A minibinder against a thiol:disulfide interchange protein

The surface this binder covers on its target, a thiol:disulfide interchange protein, has two main parts. One is a hydrophobic patch of strand and loop residues beside an accessible stretch of backbone. The other is formed by loops and a helix face, where a tryptophan lies among aliphatic, polar and charged groups.

Target sequence: MINLFSKSFSTTSPALPKVALLALAVAITGCNSNSTEAKQNQPTTSKTASSSESDAAVVKAIEDNLKASGIEQKILSAVPTSMENIYWVNAEGAPAFYSDKEGRHIILGQILEVGQSQPIEISTELRAKIAKEKLAAVPKDELIIYPAKGATKAVIYSFTDADCPYCTKMHSEMEQLNAEGIEVRYLAWPRSQDSLPKMESIWCSDDPKSAMDKAKKGEPLSSPKCDSPVQSHIELGVSLGVSGTPAVFTESGVQIGGYLPAKDMAAAAIANK

Starting binder, a helical protein of 68 residues: MKKSSTLLYLFFKIAVEDLKENPDDPDVEEQVRQMYMLLMERGEDDEDEIQDAFDDVMDAVEEFERRR

Here is the predicted structure of the unmutated complex.
Amino acid sequence: MINLFSKSFSTTSPALPKVALLALAVAITGCNSNSTEAKQNQPTTSKTASSSESDAAVVKAIEDNLKASGIEQKILSAVPTSMENIYWVNAEGAPAFYSDKEGRHIILGQILEVGQSQPIEISTELRAKIAKEKLAAVPKDELIIYPAKGATKAVIYSFTDADCPYCTKMHSEMEQLNAEGIEVRYLAWPRSQDSLPKMESIWCSDDPKSAMDKAKKGEPLSSPKCDSPVQSHIELGVSLGVSGTPAVFTESGVQIGGYLPAKDMAAAAIANK
Amino acid sequence: MKKSSTLLYLFFKIAVEDLKENPDDPDVEEQVRQMYMLLMERGEDDEDEIQDAFDDVMDAVEEFERRR
Repeated sequence: MINLFSKSFSTTSPALPKVALLALAVAITGCNSNSTEAKQNQPTTSKTASSSESDAAVVKAIEDNLKASGIEQKILSAVPTSMENIYWVNAEGAPAFYSDKEGRHIILGQILEVGQSQPIEISTELRAKIAKEKLAAVPKDELIIYPAKGATKAVIYSFTDADCPYCTKMHSEMEQLNAEGIEVRYLAWPRSQDSLPKMESIWCSDDPKSAMDKAKKGEPLSSPKCDSPVQSHIELGVSLGVSGTPAVFTESGVQIGGYLPAKDMAAAAIANK
Repeated sequence: MKKSSTLLYLFFKIAVEDLKENPDDPDVEEQVRQMYMLLMERGEDDEDEIQDAFDDVMDAVEEFERRR
């Protein structure tokens, strides 16, 4: 069962989405107070929360074991988690996963830390750090940007599909988002092969912002051709675990949801900037 | 195309099996479609096997839709 298709972000499923979203929100709100625990200097775990330091031996072990199974894969990092001997692994061009120190097991799913506080999925801070880095690396000319009115209070990245009703609803609220101080940056996420040509036409347009506005209103588009960034945006979204649209990330890499009404989206974006 | 496979292809095969077991799950279908598009664009895995697995699972989804 691949945990990356969790129903929490793309459907109206009631049980699992709330826990996953609350864990992400609690991690951001609580991480500032818990960052001092990373400084409590346990020798074996002192780098887990405060550095993204990859364990090269674990990286090699994973690569070697995958190769022994006939799988050629570059592993970008294997970072210790709060669980002894459990690592958060980033692979080039594939979803992230958990592995053991020996690199002999792949765990597809969530690990919840429970106790005195709200449950926290243990990769949450590592996911946010990675998302921040990867989103910041996207060239601005590959983004379709709707700036805030006045001072920018927060920036969000939204993986969007022109044919997605919730994406269209979020877009119809763009003026309110911008008035609340939110800059919105779109990345392409065609949910099916039928959407792919439309998304490429938007990104290949001489004026992608105008093309996006027209597409979200259901208006006709020209079909220009170019070497679009759409496939690289799909690769990025897959690596970040995007499983539905809109998928909304803050500049700090925190996923704040799928669709939220503009006032709630703006509040979430500012609280998690 | 080489005989080796990628991790994305392994995860795609797992998602395909999950969709066969849950043919009415739109999130799993979206994951399968996204991985399919990415795998075919990269050309790093066996394209015939990817296409066969995709067609097989999408036939199962269509069969489920007809029986509803």

All structures and outcomes here reflect computational predictions of the interface, not laboratory measurements. Each variant is made from the baseline, the best design so far, and compared with it. Mutated residues always belong to the binder.

1. The first variant combines Leu7 to Tyr and Leu10 to Phe in helix 1 with Tyr36 to Phe in helix 2. On the target, Leu7 touches Gln73, Ala94 and Phe97, Leu10 touches Ile71, and Tyr36 touches Gln193. With these mutations, binding is likely to be far poorer. The binder shifts, position 7 loses its backbone hydrogen bond to target Gln73, and binder Phe11 leaves target Phe97 and Ile106. The larger rings may crowd the patch, though no mutation is isolated.

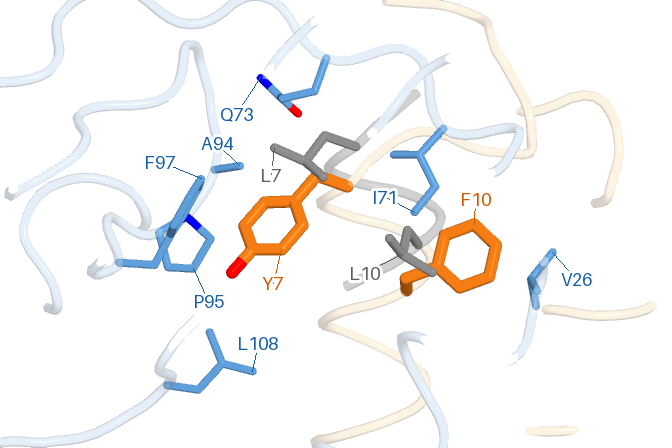
Leu7 to Tyr and Leu10 to Phe, with old side chains gray, new ones orange, and target residues including Ile71, Gln73 and Phe97 blue. In every panel, a dashed line is a polar contact in that particular model; the text follows the consensus of the predictions, so the two can differ.

2. Thr6 to Asn alters a loop residue that only grazes target Ile71, Glu72 and Gln73. Against the baseline, predicted binding is judged equivalent. Asn is just as peripheral, which may explain the tolerance, although the binder shifts and loses some neighboring contacts.

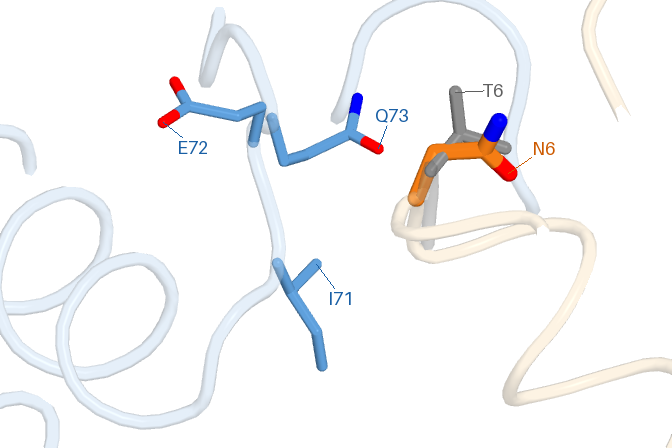
Thr6 to Asn beside target Ile71, Glu72 and Gln73.

3. Phe11 to Ile, Gln34 to Leu and Arg42 to Asn come together. On the target, Phe11 covers Pro95, Phe97, Ile106 and Leu108, Gln34 meets Trp189 and hydrogen-bonds to the Pro190 backbone, and Arg42 bonds to Gly93 and Glu235. The set is likely neutral for binding. Ile11 keeps only Pro95 and Leu108, and Asn42 disengages, while Leu34 rests against target Trp189, Pro190, Arg191 and Ile234. Gains and losses may cancel.

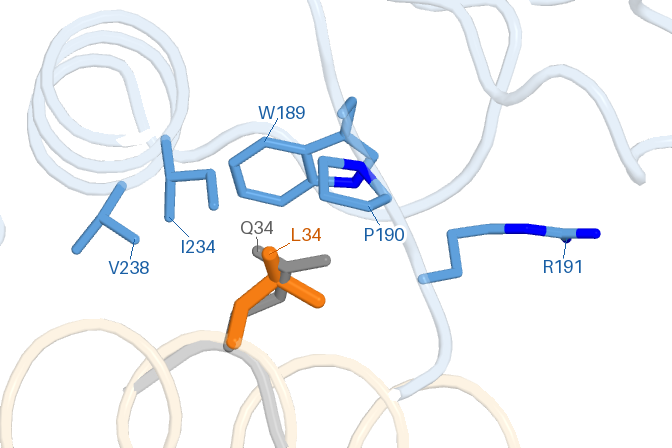
Gln34 to Leu among target Trp189, Pro190, Arg191 and Ile234.

4. Asp18 to Glu lengthens a helix 1 residue lying against target Phe5. This likely makes a tighter binder, and the variant becomes the baseline. The binder shifts and Glu18 merely brushes target Met1, so its contacts do not explain the gain.

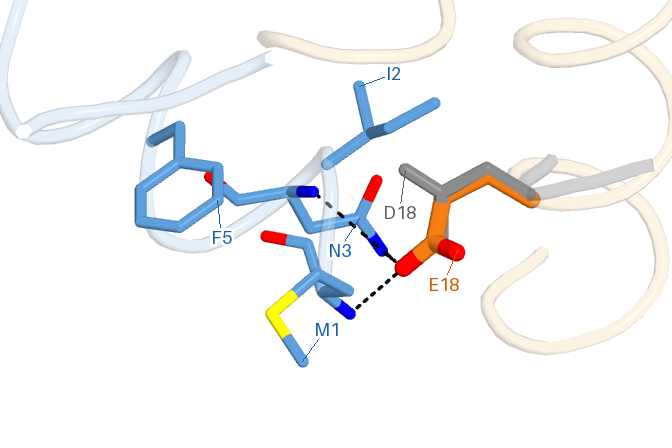
Asp18 to Glu near target Met1 and Phe5.

5. Ser5 to Glu accompanies Leu38 to Val. The loop backbone at Ser5 hydrogen-bonds to target Gly70 and Glu72, while Leu38 in helix 2 meets target Ile234, Glu235 and Val238. If both mutations are made, binding is likely to be better, and both are carried forward. Glu5 keeps the backbone bonds, Val38 keeps Ile234 and Glu235, and binder Glu30 and Gln31 reach target Ser243. A smaller side chain may let helix 2 settle, but either mutation could be responsible.

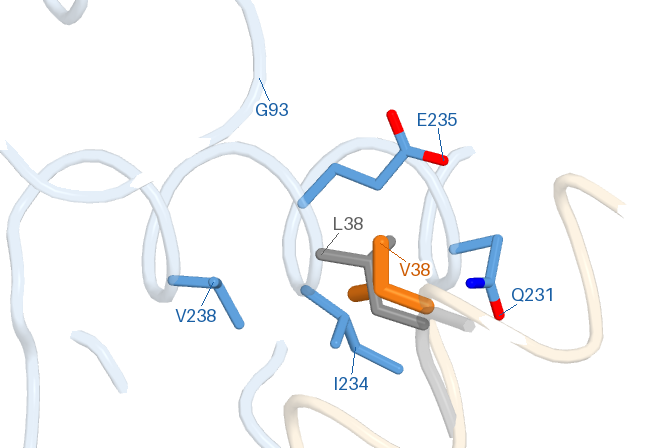
Leu38 to Val facing target Ile234, Glu235 and Val238.

6. Glu30 to Asn changes a helix 2 residue that hydrogen-bonds to target Trp189 and the Gly244 backbone. Its modelled binding is judged equal to the baseline's. Asn keeps the Trp189 bond and takes target Arg191 as its backbone partner, suggesting that hydrogen bonding matters more here than charge.

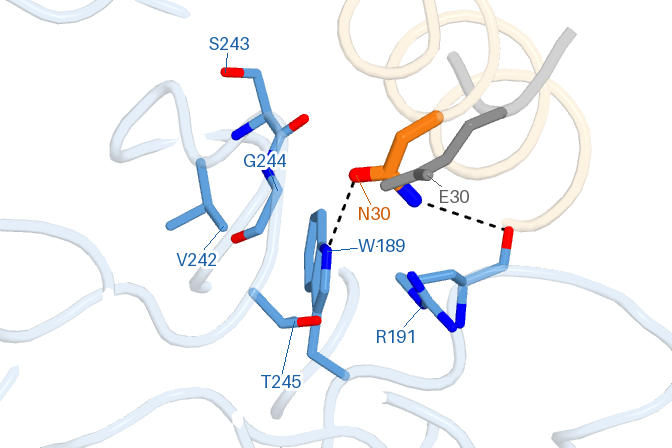
Glu30 to Asn with target Trp189, Arg191, Ser243 and Gly244.

7. Arg33 to Glu reverses a helix 2 charge next to target Ser192. The mutation is likely neutral for binding. Glu retains that contact and hydrogen-bonds to the backbone of target Gln193, so either charge seems acceptable.

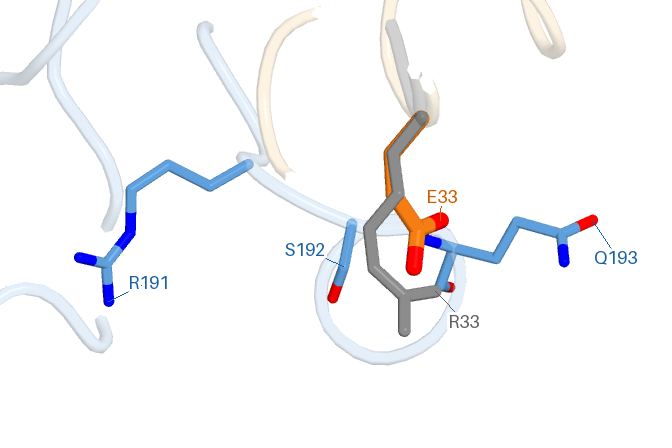
Arg33 to Glu beside target Ser192 and Gln193.

8. Met35 to Ile and Glu41 to Asn replace helix 2 residues touching target Phe5 and Gln231, respectively. The pair likely leaves the binder neither tighter nor looser. Ile35 only skims target Phe5 and Val238, and Asn41 keeps Gln231. A new salt bridge from binder Asp25 to target Lys7 may offset binder Phe11 losing target Ile106.

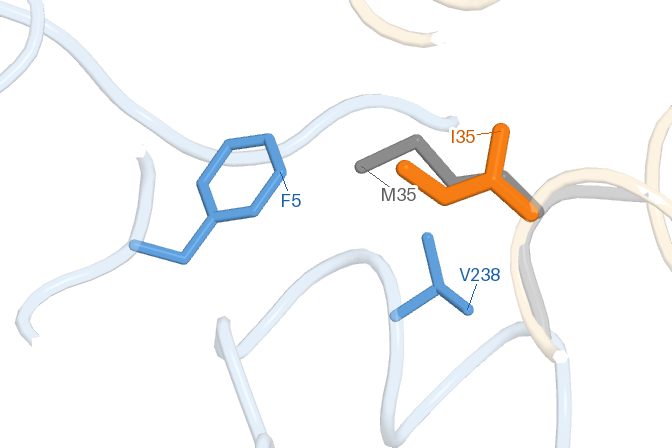
Met35 to Ile near target Phe5 and Val238.

9. Glu41 to Asp shortens the side chain resting on target Gln231. If it is made, binding is likely to be comparable. Asp still reaches Gln231, so the extra length appears unnecessary.

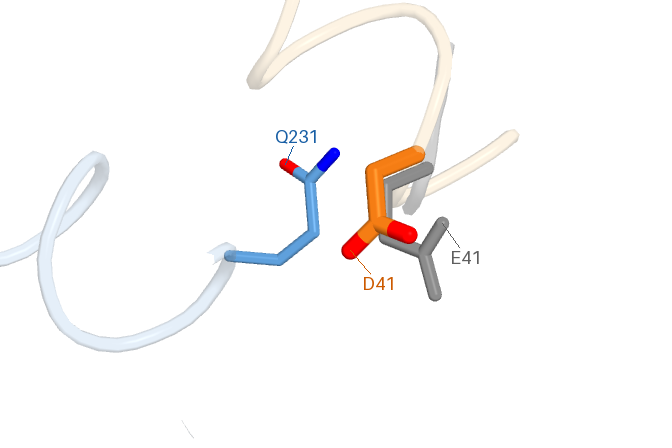
Glu41 to Asp beside target Gln231.

10. Gln34 to Tyr joins Glu41 to Asn. Gln34 contacts target Trp189 and Pro190, and Glu41 contacts target Gln231. Computed binding is judged equivalent to the baseline's. Tyr34 lies against target Trp189 and Ser243, and Asn41 hydrogen-bonds to Gln231. Binder Glu30 gives up Trp189 for a salt bridge with target Arg191, plausibly an even exchange.

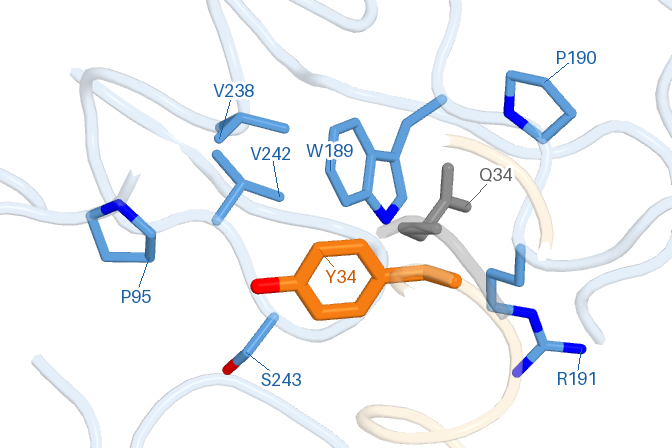
Gln34 to Tyr among target Trp189, Pro190 and Ser243.

11. Asp27 to Leu removes a helix 2 charge in marginal contact with target Lys7 and Ser243. The mutation is likely neutral for binding. Leu only brushes target Ser243 and Gly244, probably burying too little surface to matter.

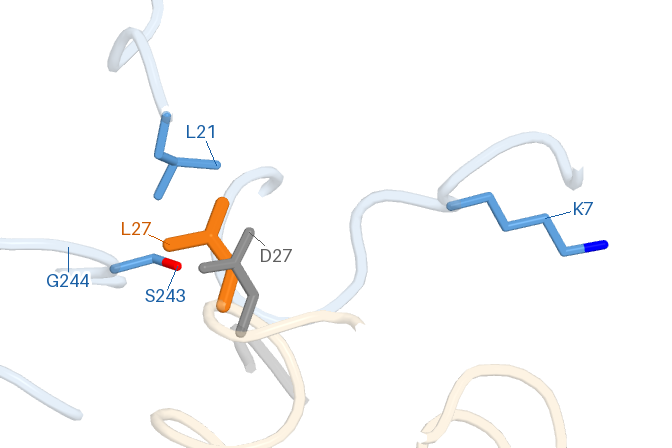
Asp27 to Leu near target Lys7, Ser243 and Gly244.

12. This variant combines Glu17 to Gln, Glu30 to Asn and Gln34 to Met. Glu17 has no lasting target partner, whereas the other two adjoin target Trp189. Together they likely make a tighter binder, which becomes the baseline. Gln17 remains unengaged, Asn30 hydrogen-bonds to target Trp189 and Gly244, and Met34 fits against target Trp189, Pro190, Arg191 and Ile234. Since Asn30 alone is neutral, hydrophobic packing by Met34 is a plausible cause, though it is not isolated. Leu makes the same contacts in variant 3, where other losses may mask a benefit.

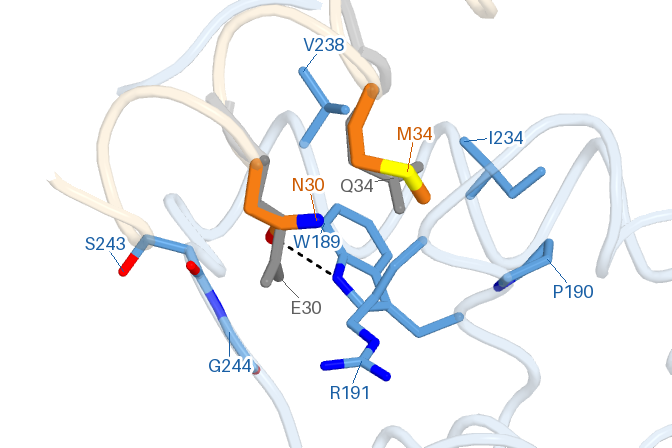
Glu30 to Asn and Gln34 to Met with target Trp189, Pro190, Ile234 and Gly244.

13. Ser4 to Pro, Thr6 to Asn and Glu41 to Asp come next. Ser4 and Thr6 lightly touch the target loop around Glu72, and Glu41 meets target Gln231. If all three are made, binding is likely to be poorer. Pro4 rests on Glu72 and the others keep their partners, so contacts offer little explanation. The other two mutations are individually neutral on earlier baselines, so proline may be restricting the binder's loop, though a combined effect is possible.

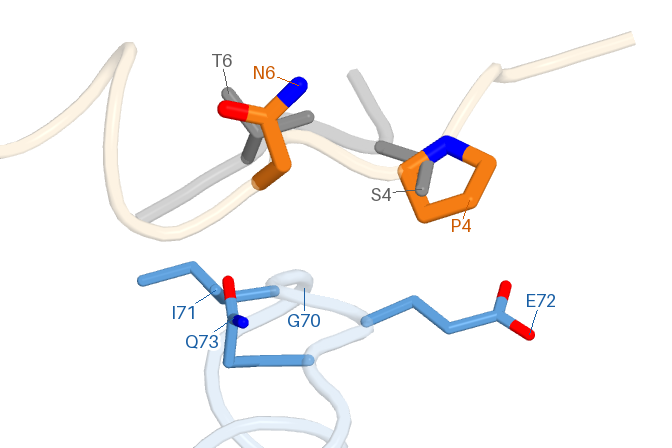
Ser4 to Pro and Thr6 to Asn along target Gly70 to Gln73.

14. Glu41 to Asp, at the contact with target Gln231, is combined with Asp48 to Glu and Ala53 to Ile, at helix 3 positions lacking stable target contacts. Predicted binding is judged equivalent, and the baseline stands. Asp41 keeps Gln231 but nears the like charge of target Glu235, apparently at little cost, while both helix 3 residues remain uninvolved.

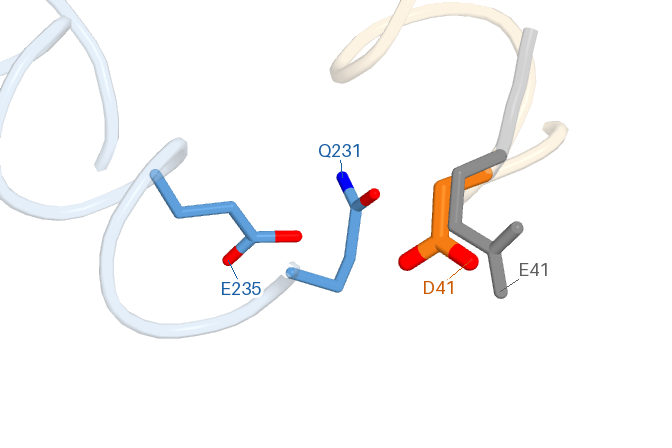
Glu41 to Asp with target Gln231 and Glu235.

The best design is variant 12, which is predicted to bind far better than the start. It carries Ser5 to Glu, Glu17 to Gln, Asp18 to Glu, Glu30 to Asn, Gln34 to Met and Leu38 to Val.

Final sequence: MKKSETLLYLFFKIAVQELKENPDDPDVENQVRMMYMVLMERGEDDEDEIQDAFDDVMDAVEEFERRR

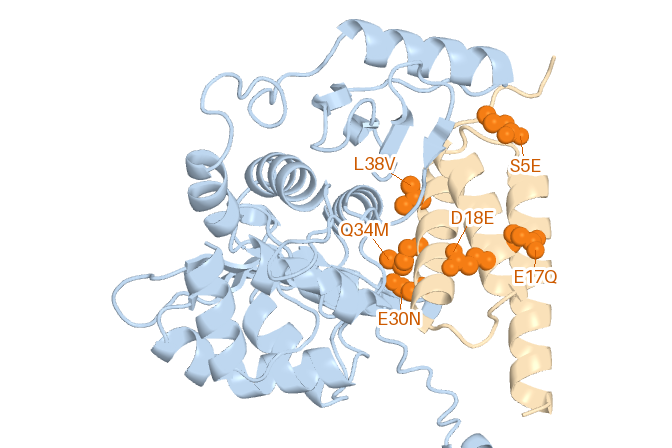
The final complex, with the target pale blue, the binder pale orange and the mutated side chains as orange spheres.

On the hydrophobic patch, the predictions favor a binder loop whose backbone at position 5 pairs with target Gly70 and Glu72. Nonpolar Leu7, Leu8, Leu10, Phe11 and Ile14 then cover target Ile71, Ala94, Pro95, Phe97, Ile106 and Leu108. Glu is preferred to Asp at binder position 18, for unclear reasons.

Along helix 2, they favor a hydrogen-bonding side chain at 30 and a flexible hydrophobic one at 34, both against target Trp189, with a compact aliphatic residue at 38, although the gains involving these positions come from combined mutations. The best design also retains Arg42, which links the backbone of target Gly93 with target Glu235. Binder positions 27, 33 and 41 tolerate change without evident benefit. The combinations to avoid are those that put aromatic rings at 7 and 10, or proline at 4 alongside other loop changes.